# Reading a nanobody interface on a flavin-dependent oxidoreductase

The surface this nanobody covers is mostly one face of a helix, with a neighbouring strand alongside. It belongs to an LLM class flavin-dependent oxidoreductase from Nocardiopsaceae bacterium YIM 96095. All structures and outcomes here come from computation, not measurement.

Target sequence: MFRMASPDETLRRVDGVRERAGSRVDALEFNVLLQAVLVTDDAEAKAAELATVFAHTGLDTARRVLDSPYVLVGTAEENARKLLANRERYGFGYVTTHGPGRDALAEVIPHARRLAEES

Starting nanobody: QVQLVESGGGLVQPGGSLRLSCVASGFTLSGSVLNWFRQAPGKEREFVAGVNWDNGITYYADSVKGRFTVSRDDAKNTVYLQMNSLKPEDTGVYYCKRSIIFSNESLWGQGTQVTVSS

This is the structural model for those sequences.
């Protein structure tokens, strides 16, 4: 059964890889397959819906879904901010998603690019 | 024709109860969630409660946990919202929404008015 790592577990895994990389740590980029990407004004409701199908992975509440590094649910701007925050925290350098989320991710990326330019 | 029709709204005193119904017609509910939302005048629509049609798992906004219960009747393609211990802040138009999981595809009902007032 596939389990999605919590934010803390994800960070511990990434930090472990960084420590083992030694002098190559600056060359590391982490690929991530996002399990869901949805652009919506109703993030709480959609997260609760997703929790009903992600429960077996450990994401069994709306809060856990919303906090997951592997899920983007919110407005395009909210998702872009989370994408950038996850890039900074976890080193996610290349982000992909399943087919149903492709159009949503494509909508998010321009917002993320704009926000990165402003910082 | 594909639609959702809510009913059961009305005027009730604080502490009272109402049961709302949402009847789906013209389609099957497989692969769907059915959510209740509400909107008070001058406020944004807010999520209330819902159910995954396939597995029966229900979920609730914190503001209604313990007071509201979602249930379904498979034979009638109907979702119910039992509202107990009603408060004035529960006043609003209650909407039923069908969503497809992993998608923004959705269908809204027309809404039914709930007024909680002494």
């Amino acid at each position: 059964m596939f389990r999605m790592a919590s934010p803390d577990e994800t960070l511990r895994r990434v930090d472990g890889v960084r420590e083992r990389a030694g002098s190559r740590v600056d060359a590391l980029e982490f690929n991530v397959l996002l399990q869901a990407v949805l652009v919506t004004d109703d993030a709480e409701a959609k997260a609760a819906e997703l929790a009903t199908v992600f429960a077996h992975t450990g994401l069994d509440t709306a809060r856990r879904v919303l906090d997951s590094p592997y899920v983007l649910v919110g407005t395009a701007e909210e998702n872009a901010r989370k994408l950038l925050a996850n890039r900074e925290r976890y080193g996610f350098g290349y982000v992909t998603t399943h087919g149903p989320g492709r159009d949503a991710l494509a909508e998010v990326i321009p917002h993320a690019r704009r926000l990165a330019e402003e910082s | 024709q594909v639609q959702l029709v809510e009913s059961g709204g009305g005027l009730v005193q604080p502490g009272g109860s109402l049961r709302l119904s949402c009847v789906a017609s013209g389609f099957t509910l497989s692969g769907s969630v059915l959510n209740w939302f509400r909107q008070a005048p001058g406020k944004e629509r807010e999520f209330v409660a819902g159910v995954n049609w396939d597995n029966g798992i229900t979920y609730y906004a914190d503001s209604v946990k313990g007071r509201f219960t979602v249930s379904r009747d498979d034979a009638k393609n109907t979702v119910y919202l039992q509202m107990n211990s009603l408060k004035p802040e529960d006043t609003g138009v209650y909407y039923c929404k069908r969503s497809i999981i992993f998608s923004n595809e959705s269908l809204w009902g027309q809404g039914t008015q709930v007024t909680v007032s002494s």

Residues are numbered sequentially along each chain, without an antibody scheme. Initially, the binder's CDR1 meets target Glu49, CDR2 gathers around target Thr52, and CDR3 reaches both helix and strand. Every mutation is in the binder, and each mutant is compared with its parent, the best design so far.

## Ser103Thr

What does an extra methyl group do in CDR3? Ser103Thr leaves the score about level. Serine and threonine both hydrogen-bond to target Lys46 through their backbone, which may explain the indifference. The parent stays.

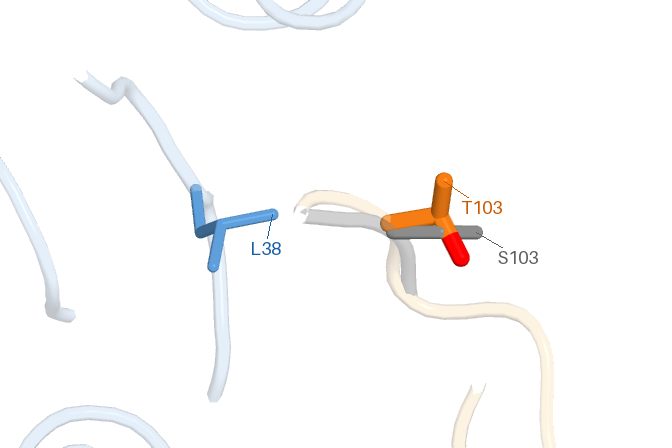
Ser103Thr near target Leu38, with the old side chain gray, the new one orange and target residues blue. Here and below, any dashes link polar atoms that lie close in one sampled model; the discussion ignores those that don't recur across predictions.

## Asn52Thr

Can threonine stand in for asparagine in CDR2? Asn52Thr is far inferior by the score. The binder's Asn52 hydrogen-bonds to and rests against the target's Thr52, whereas the mutant cannot be placed reliably. A shorter, branched side chain may be unable to reproduce that fit.

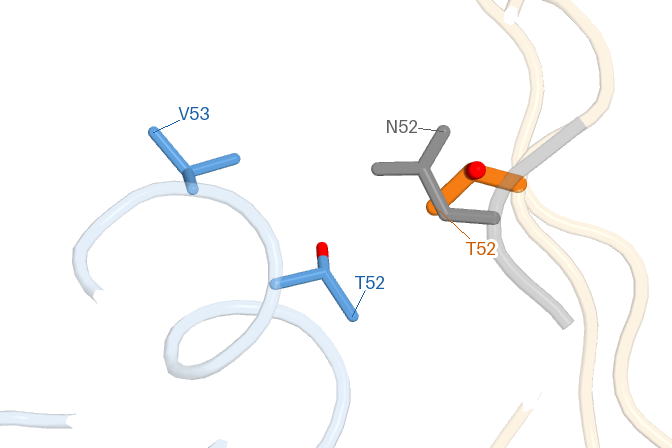
Asn52Thr beside target Thr52 and Val53.

## Ile57Val/Ile100Val/Phe102Leu

What if hydrophobic side chains shrink in CDR2 and CDR3? With Ile57Val/Ile100Val/Phe102Leu, the modelled interface deteriorates sharply, leaving no dependable arrangement. In the parent, Ile57 touches target Thr52, Ile100 grazes Lys46, and Phe102 nestles among Ala36, Leu50, Val53 and Phe54. Losing the ring is a plausible cause, though unproven.

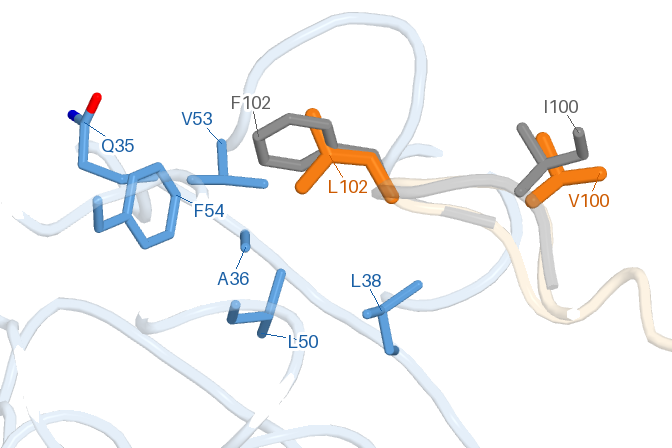
Phe102Leu and Ile100Val, with target Ala36, Leu50, Val53 and Phe54.

## Val33Asn/Ile100Asn

How do polar amides fare in CDR1 and CDR3? Val33Asn/Ile100Asn is expected to hurt. Asn33 leans on target Glu49 as valine does, and Asn100 gains a backbone hydrogen bond to Lys46. These contacts do not explain the decline, and the parent is retained.

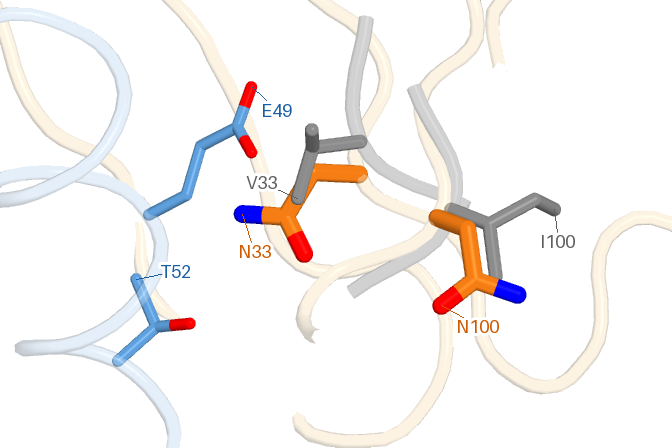
Val33Asn and Ile100Asn, with target Glu49 and Thr52.

## Asn52His/Phe102Tyr

Is there room for an imidazole in CDR2 and a hydroxyl in CDR3? Asn52His/Phe102Tyr is expected to hurt badly. The model no longer settles on a binding position. Histidine may disturb the bond to target Thr52, or tyrosine's hydroxyl may suit the hydrophobic patch poorly; either could suffice.

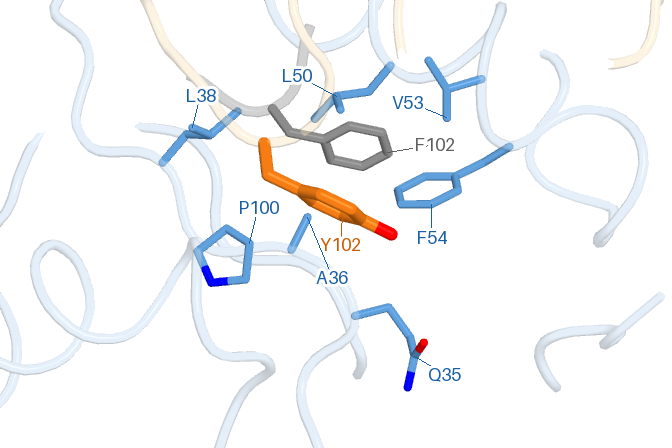
Phe102Tyr among target Ala36, Leu38, Leu50, Val53 and Phe54.

## Asn35Ile/Tyr59His/Ser99Tyr

What happens when every CDR changes at once? Asn35Ile/Tyr59His/Ser99Tyr proves much inferior by the score, and its placement is uncertain. Isoleucine cannot make Asn35's side-chain hydrogen bond to target Glu49. Histidine offers less surface than Tyr59 lays on Ala48, Glu49 and Thr52, while tyrosine adds bulk where Ser99 skims Lys46 and Glu49. Their effects cannot be separated.

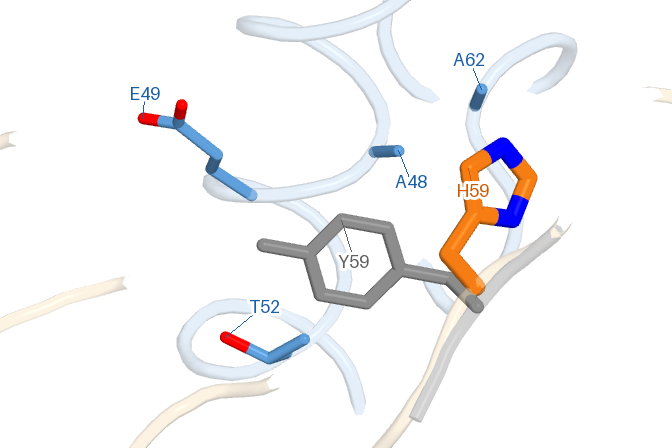
Tyr59His overlaid on the parent's pose, near target Ala48, Glu49 and Thr52.

## Leu34Met

Does a more flexible CDR1 side chain matter? Leu34Met is expected to make little difference. Neither residue holds a steady target contact. In the binder's framework, Phe47 leaves target Ala45 and Lys97 loses its salt bridge to Asp42, suggesting those contacts are dispensable. The parent remains.

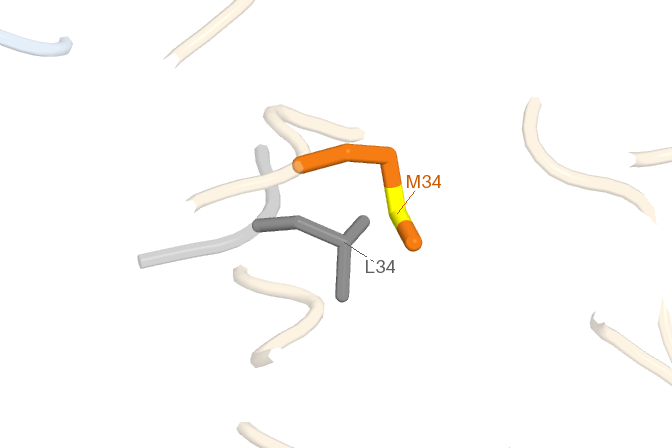
Leu34Met, with no target residue close enough to draw.

## Asn104Asp/Ser106Ala

What comes of adding a charge and removing a hydroxyl late in CDR3? The modelled interface improves with Asn104Asp/Ser106Ala, which becomes the parent. Asp104 merely brushes target Val39, giving up asparagine's hydrogen bond to its backbone, and position 106 still has no lasting contact. However, binder Ile101 gains a backbone bond to Lys46 and contact with Leu50, while Phe102 leaves Ala36. The loop may have settled differently, though neither mutation can claim the credit alone.

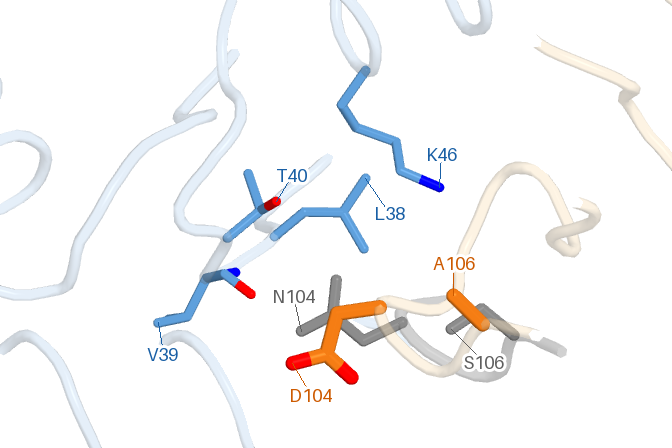
Asn104Asp and Ser106Ala, with target Leu38, Val39, Thr40 and Lys46.

## Phe102Val/Ser103Tyr

Can CDR3's aromatic ring move one position along? With Phe102Val/Ser103Tyr, the modelled interface deteriorates severely and no convincing complex emerges. Valine probably cannot span target Leu50, Val53 and Phe54 as phenylalanine does, and tyrosine could crowd the backbone bond from position 103 to Lys46.

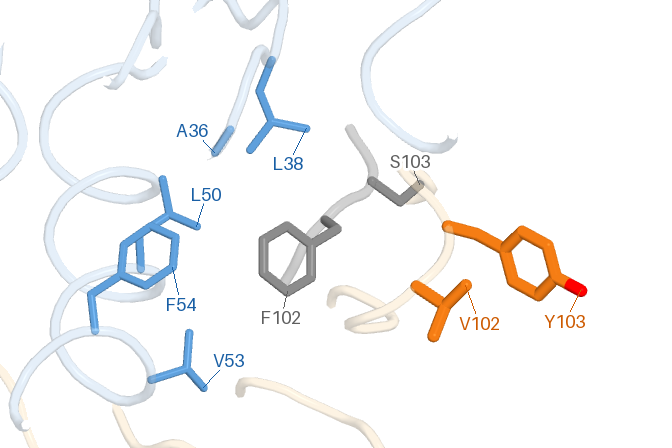
Phe102Val and Ser103Tyr on the parent's pose, near target Leu38, Leu50, Val53 and Phe54.

## Ile100Asp/Ile101Pro/Ser103Thr

How does CDR3 take an acid, a proline and a threonine together? Ile100Asp/Ile101Pro/Ser103Thr is superior by the score and is carried forward. Positions 100 and 103 keep their backbone bonds to target Lys46. Pro101 retains isoleucine's contacts with Glu49 and Val53, but loses those with Lys46 and Leu50. Binder Phe102 regains Ala36, while framework Phe37 and Phe47 shed contacts with target Asp42, Glu44 and Ala45.

Proline may stiffen the loop, and aspartate may complement the nearby lysine, although no salt bridge appears. The gain belongs to the combination.

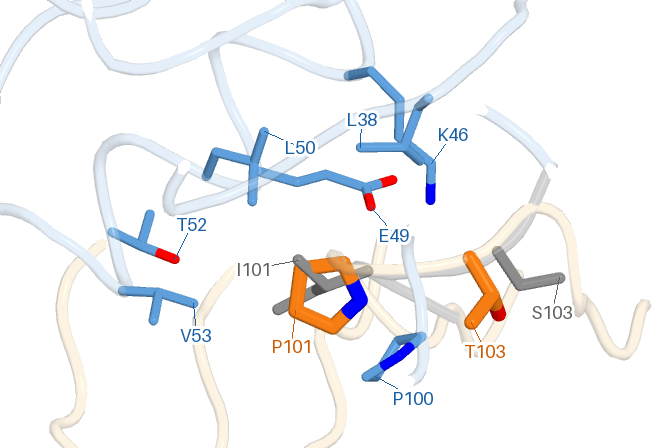
Ile101Pro and Ser103Thr, with target Lys46, Glu49, Leu50 and Val53.

## Asn52Val/Thr103Gln

What about a nonpolar residue in CDR2 with a longer one in CDR3? Asn52Val/Thr103Gln is expected to hurt greatly, and the binder's position becomes unreliable. Valine's side chain cannot hydrogen-bond to target Thr52, and glutamine may fit poorly where Thr103's backbone meets Lys46. The earlier Asn52Thr result makes position 52 a suspect.

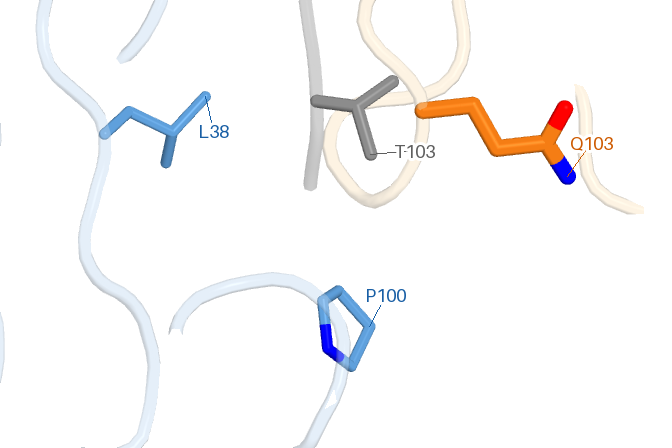
Thr103Gln superimposed on the parent's pose, near target Leu38 and Pro100.

## Ile57Thr

Would a smaller, more polar residue suit this CDR2 position? Ile57Thr is inferior by the score. Threonine still touches target Thr52, but binder Tyr59 loses contact with Glu49. Isoleucine's larger hydrophobic surface may support this part of the interface better, so it stays.

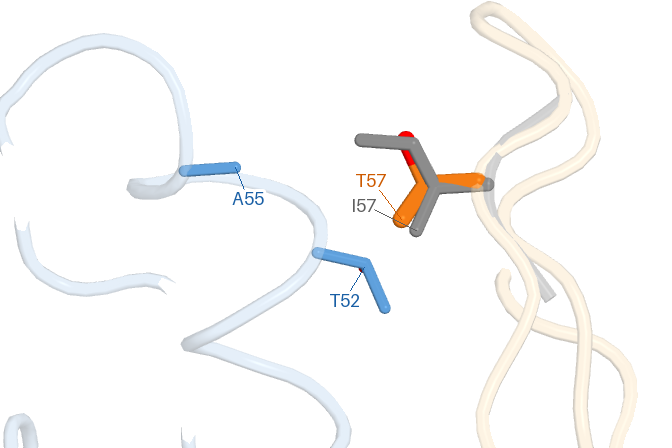
Ile57Thr beside target Thr52 and Ala55.

## Asp104Asn

What follows from restoring the original amide in CDR3? Asp104Asn is expected to help, and this mutant takes over as parent. Aspartate only skirts target Leu38, Val39, Thr40 and Lys46, whereas asparagine recovers the hydrogen bond to Val39's backbone. An amide can donate to a backbone carbonyl, which a carboxylate cannot. The earlier paired gain may therefore have come despite Asn104Asp, although the surrounding loop has since changed.

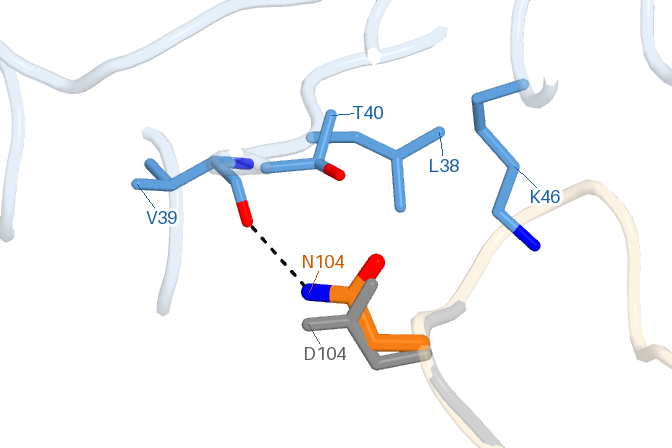
Asp104Asn with target Leu38, Val39, Thr40 and Lys46.

## Leu34Val/Ala106Thr

Do branched replacements in CDR1 and CDR3 shift anything? The modelled interface holds roughly steady with Leu34Val/Ala106Thr. Neither position consistently touches the target, before or after, and the parent is kept.

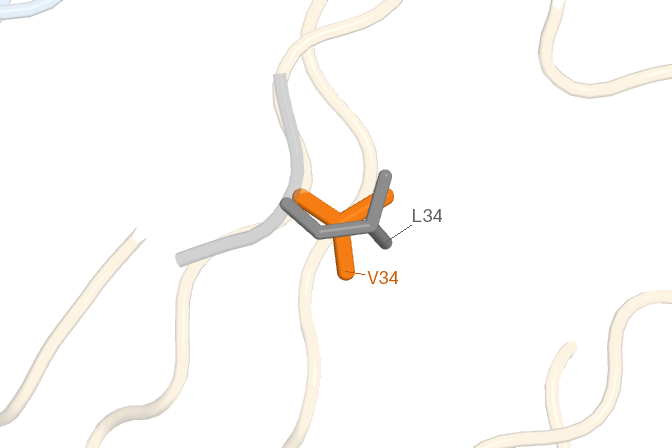
Leu34Val from the paired mutant, with no target residue near enough to show.

## Asn52Tyr/Ile57Leu/Tyr59Trp

How does CDR2 respond to larger rings and a reshaped aliphatic chain? Asn52Tyr/Ile57Leu/Tyr59Trp comes out far inferior by the score. Leu57 still meets target Thr52, and Trp59 covers Ala48 and Thr52 as tyrosine does. Tyr52, however, lies against Val53 without asparagine's bond to Thr52, and binder Pro101 loses Glu49. The missing bond is a likely contributor, though not isolated here.

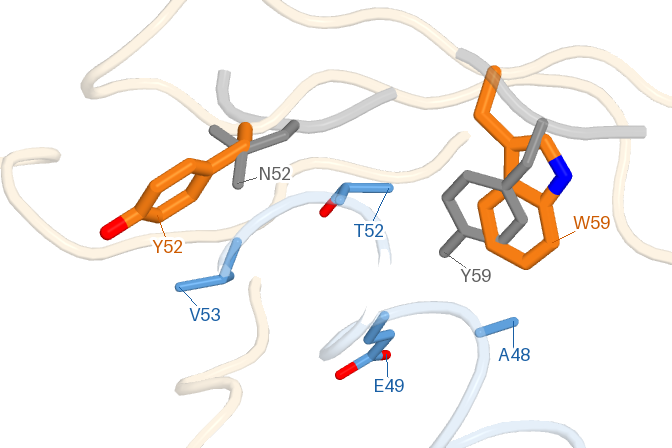
Tyr59Trp and Asn52Tyr, with target Ala48, Glu49, Thr52 and Val53.

## Leu34Val

What does this CDR1 mutation do alone? Leu34Val scores much like the parent and is not adopted. Valine, like leucine, makes no persistent target contact. This suggests that it was not masking a substantial effect of Ala106Thr.

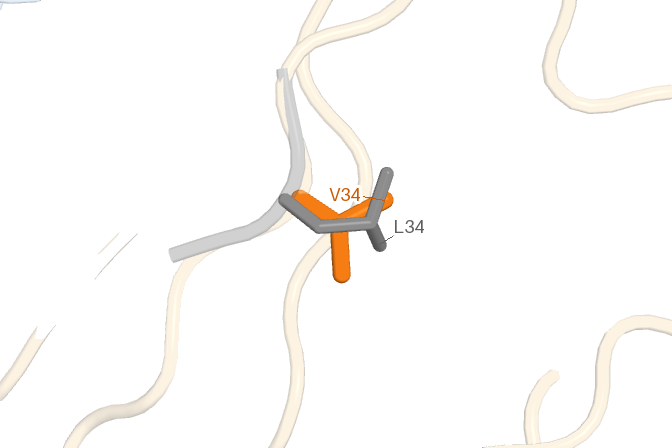
Leu34Val alone, with no target residue within drawing range.

## Tyr59Arg/Pro101Asp

Can charges replace rings in CDR2 and CDR3? Under Tyr59Arg/Pro101Asp, the modelled interface deteriorates drastically, with no trustworthy placement. The parent's Tyr59 covers target Ala48 and Thr52, and Pro101 sits against Glu49 and Val53. Arginine may replace that flat surface poorly, while aspartate could repel Glu49.

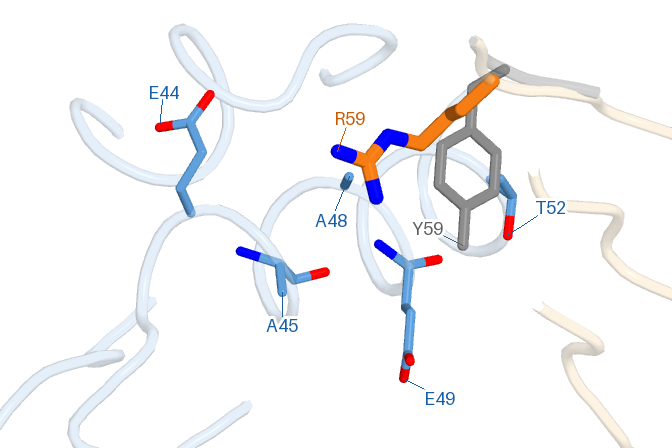
Tyr59Arg laid over the parent's pose, near target Glu44, Ala48, Glu49 and Thr52.

## What this target wants from a binder

The best design carries Ile100Asp/Ile101Pro/Ser103Thr/Ser106Ala, with Asn104 restored. It is far superior to the start by the score, and its interface is predicted with confidence.

Its sequence: QVQLVESGGGLVQPGGSLRLSCVASGFTLSGSVLNWFRQAPGKEREFVAGVNWDNGITYYADSVKGRFTVSRDDAKNTVYLQMNSLKPEDTGVYYCKRSDPFTNEALWGQGTQVTVSS

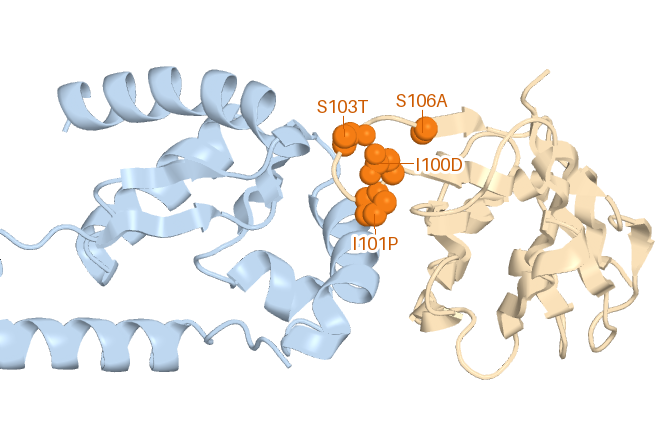
The whole final complex, with the target pale blue, the binder pale orange and side chains that differ from the start as orange spheres.

The predictions favor asparagine at binder positions 52 and 104, bonding to target Thr52 and the Val39 backbone, and hydrophobic Ile57 against Thr52. Single mutations support each choice. Binder Asn55 adds a bond to Thr52's backbone, while Val33, Asn35 and Ser99 surround Glu49.

On evidence from combined mutations, they also favor binder Phe102 in the patch formed by target Ala36, Leu50, Val53 and Phe54, and Tyr59 over Ala48 and Thr52. Compact Pro101 suits Glu49 and Val53, with Asp100 and a small residue at 103 presenting their backbones to Lys46. Binder positions 34 and 106 appear tolerant.

The models argue against replacing Asn52, making position 57 polar or leaving an acid at 104. More tentatively, they discourage altering Phe102, enlarging position 103 or adding charge at 59 and 101.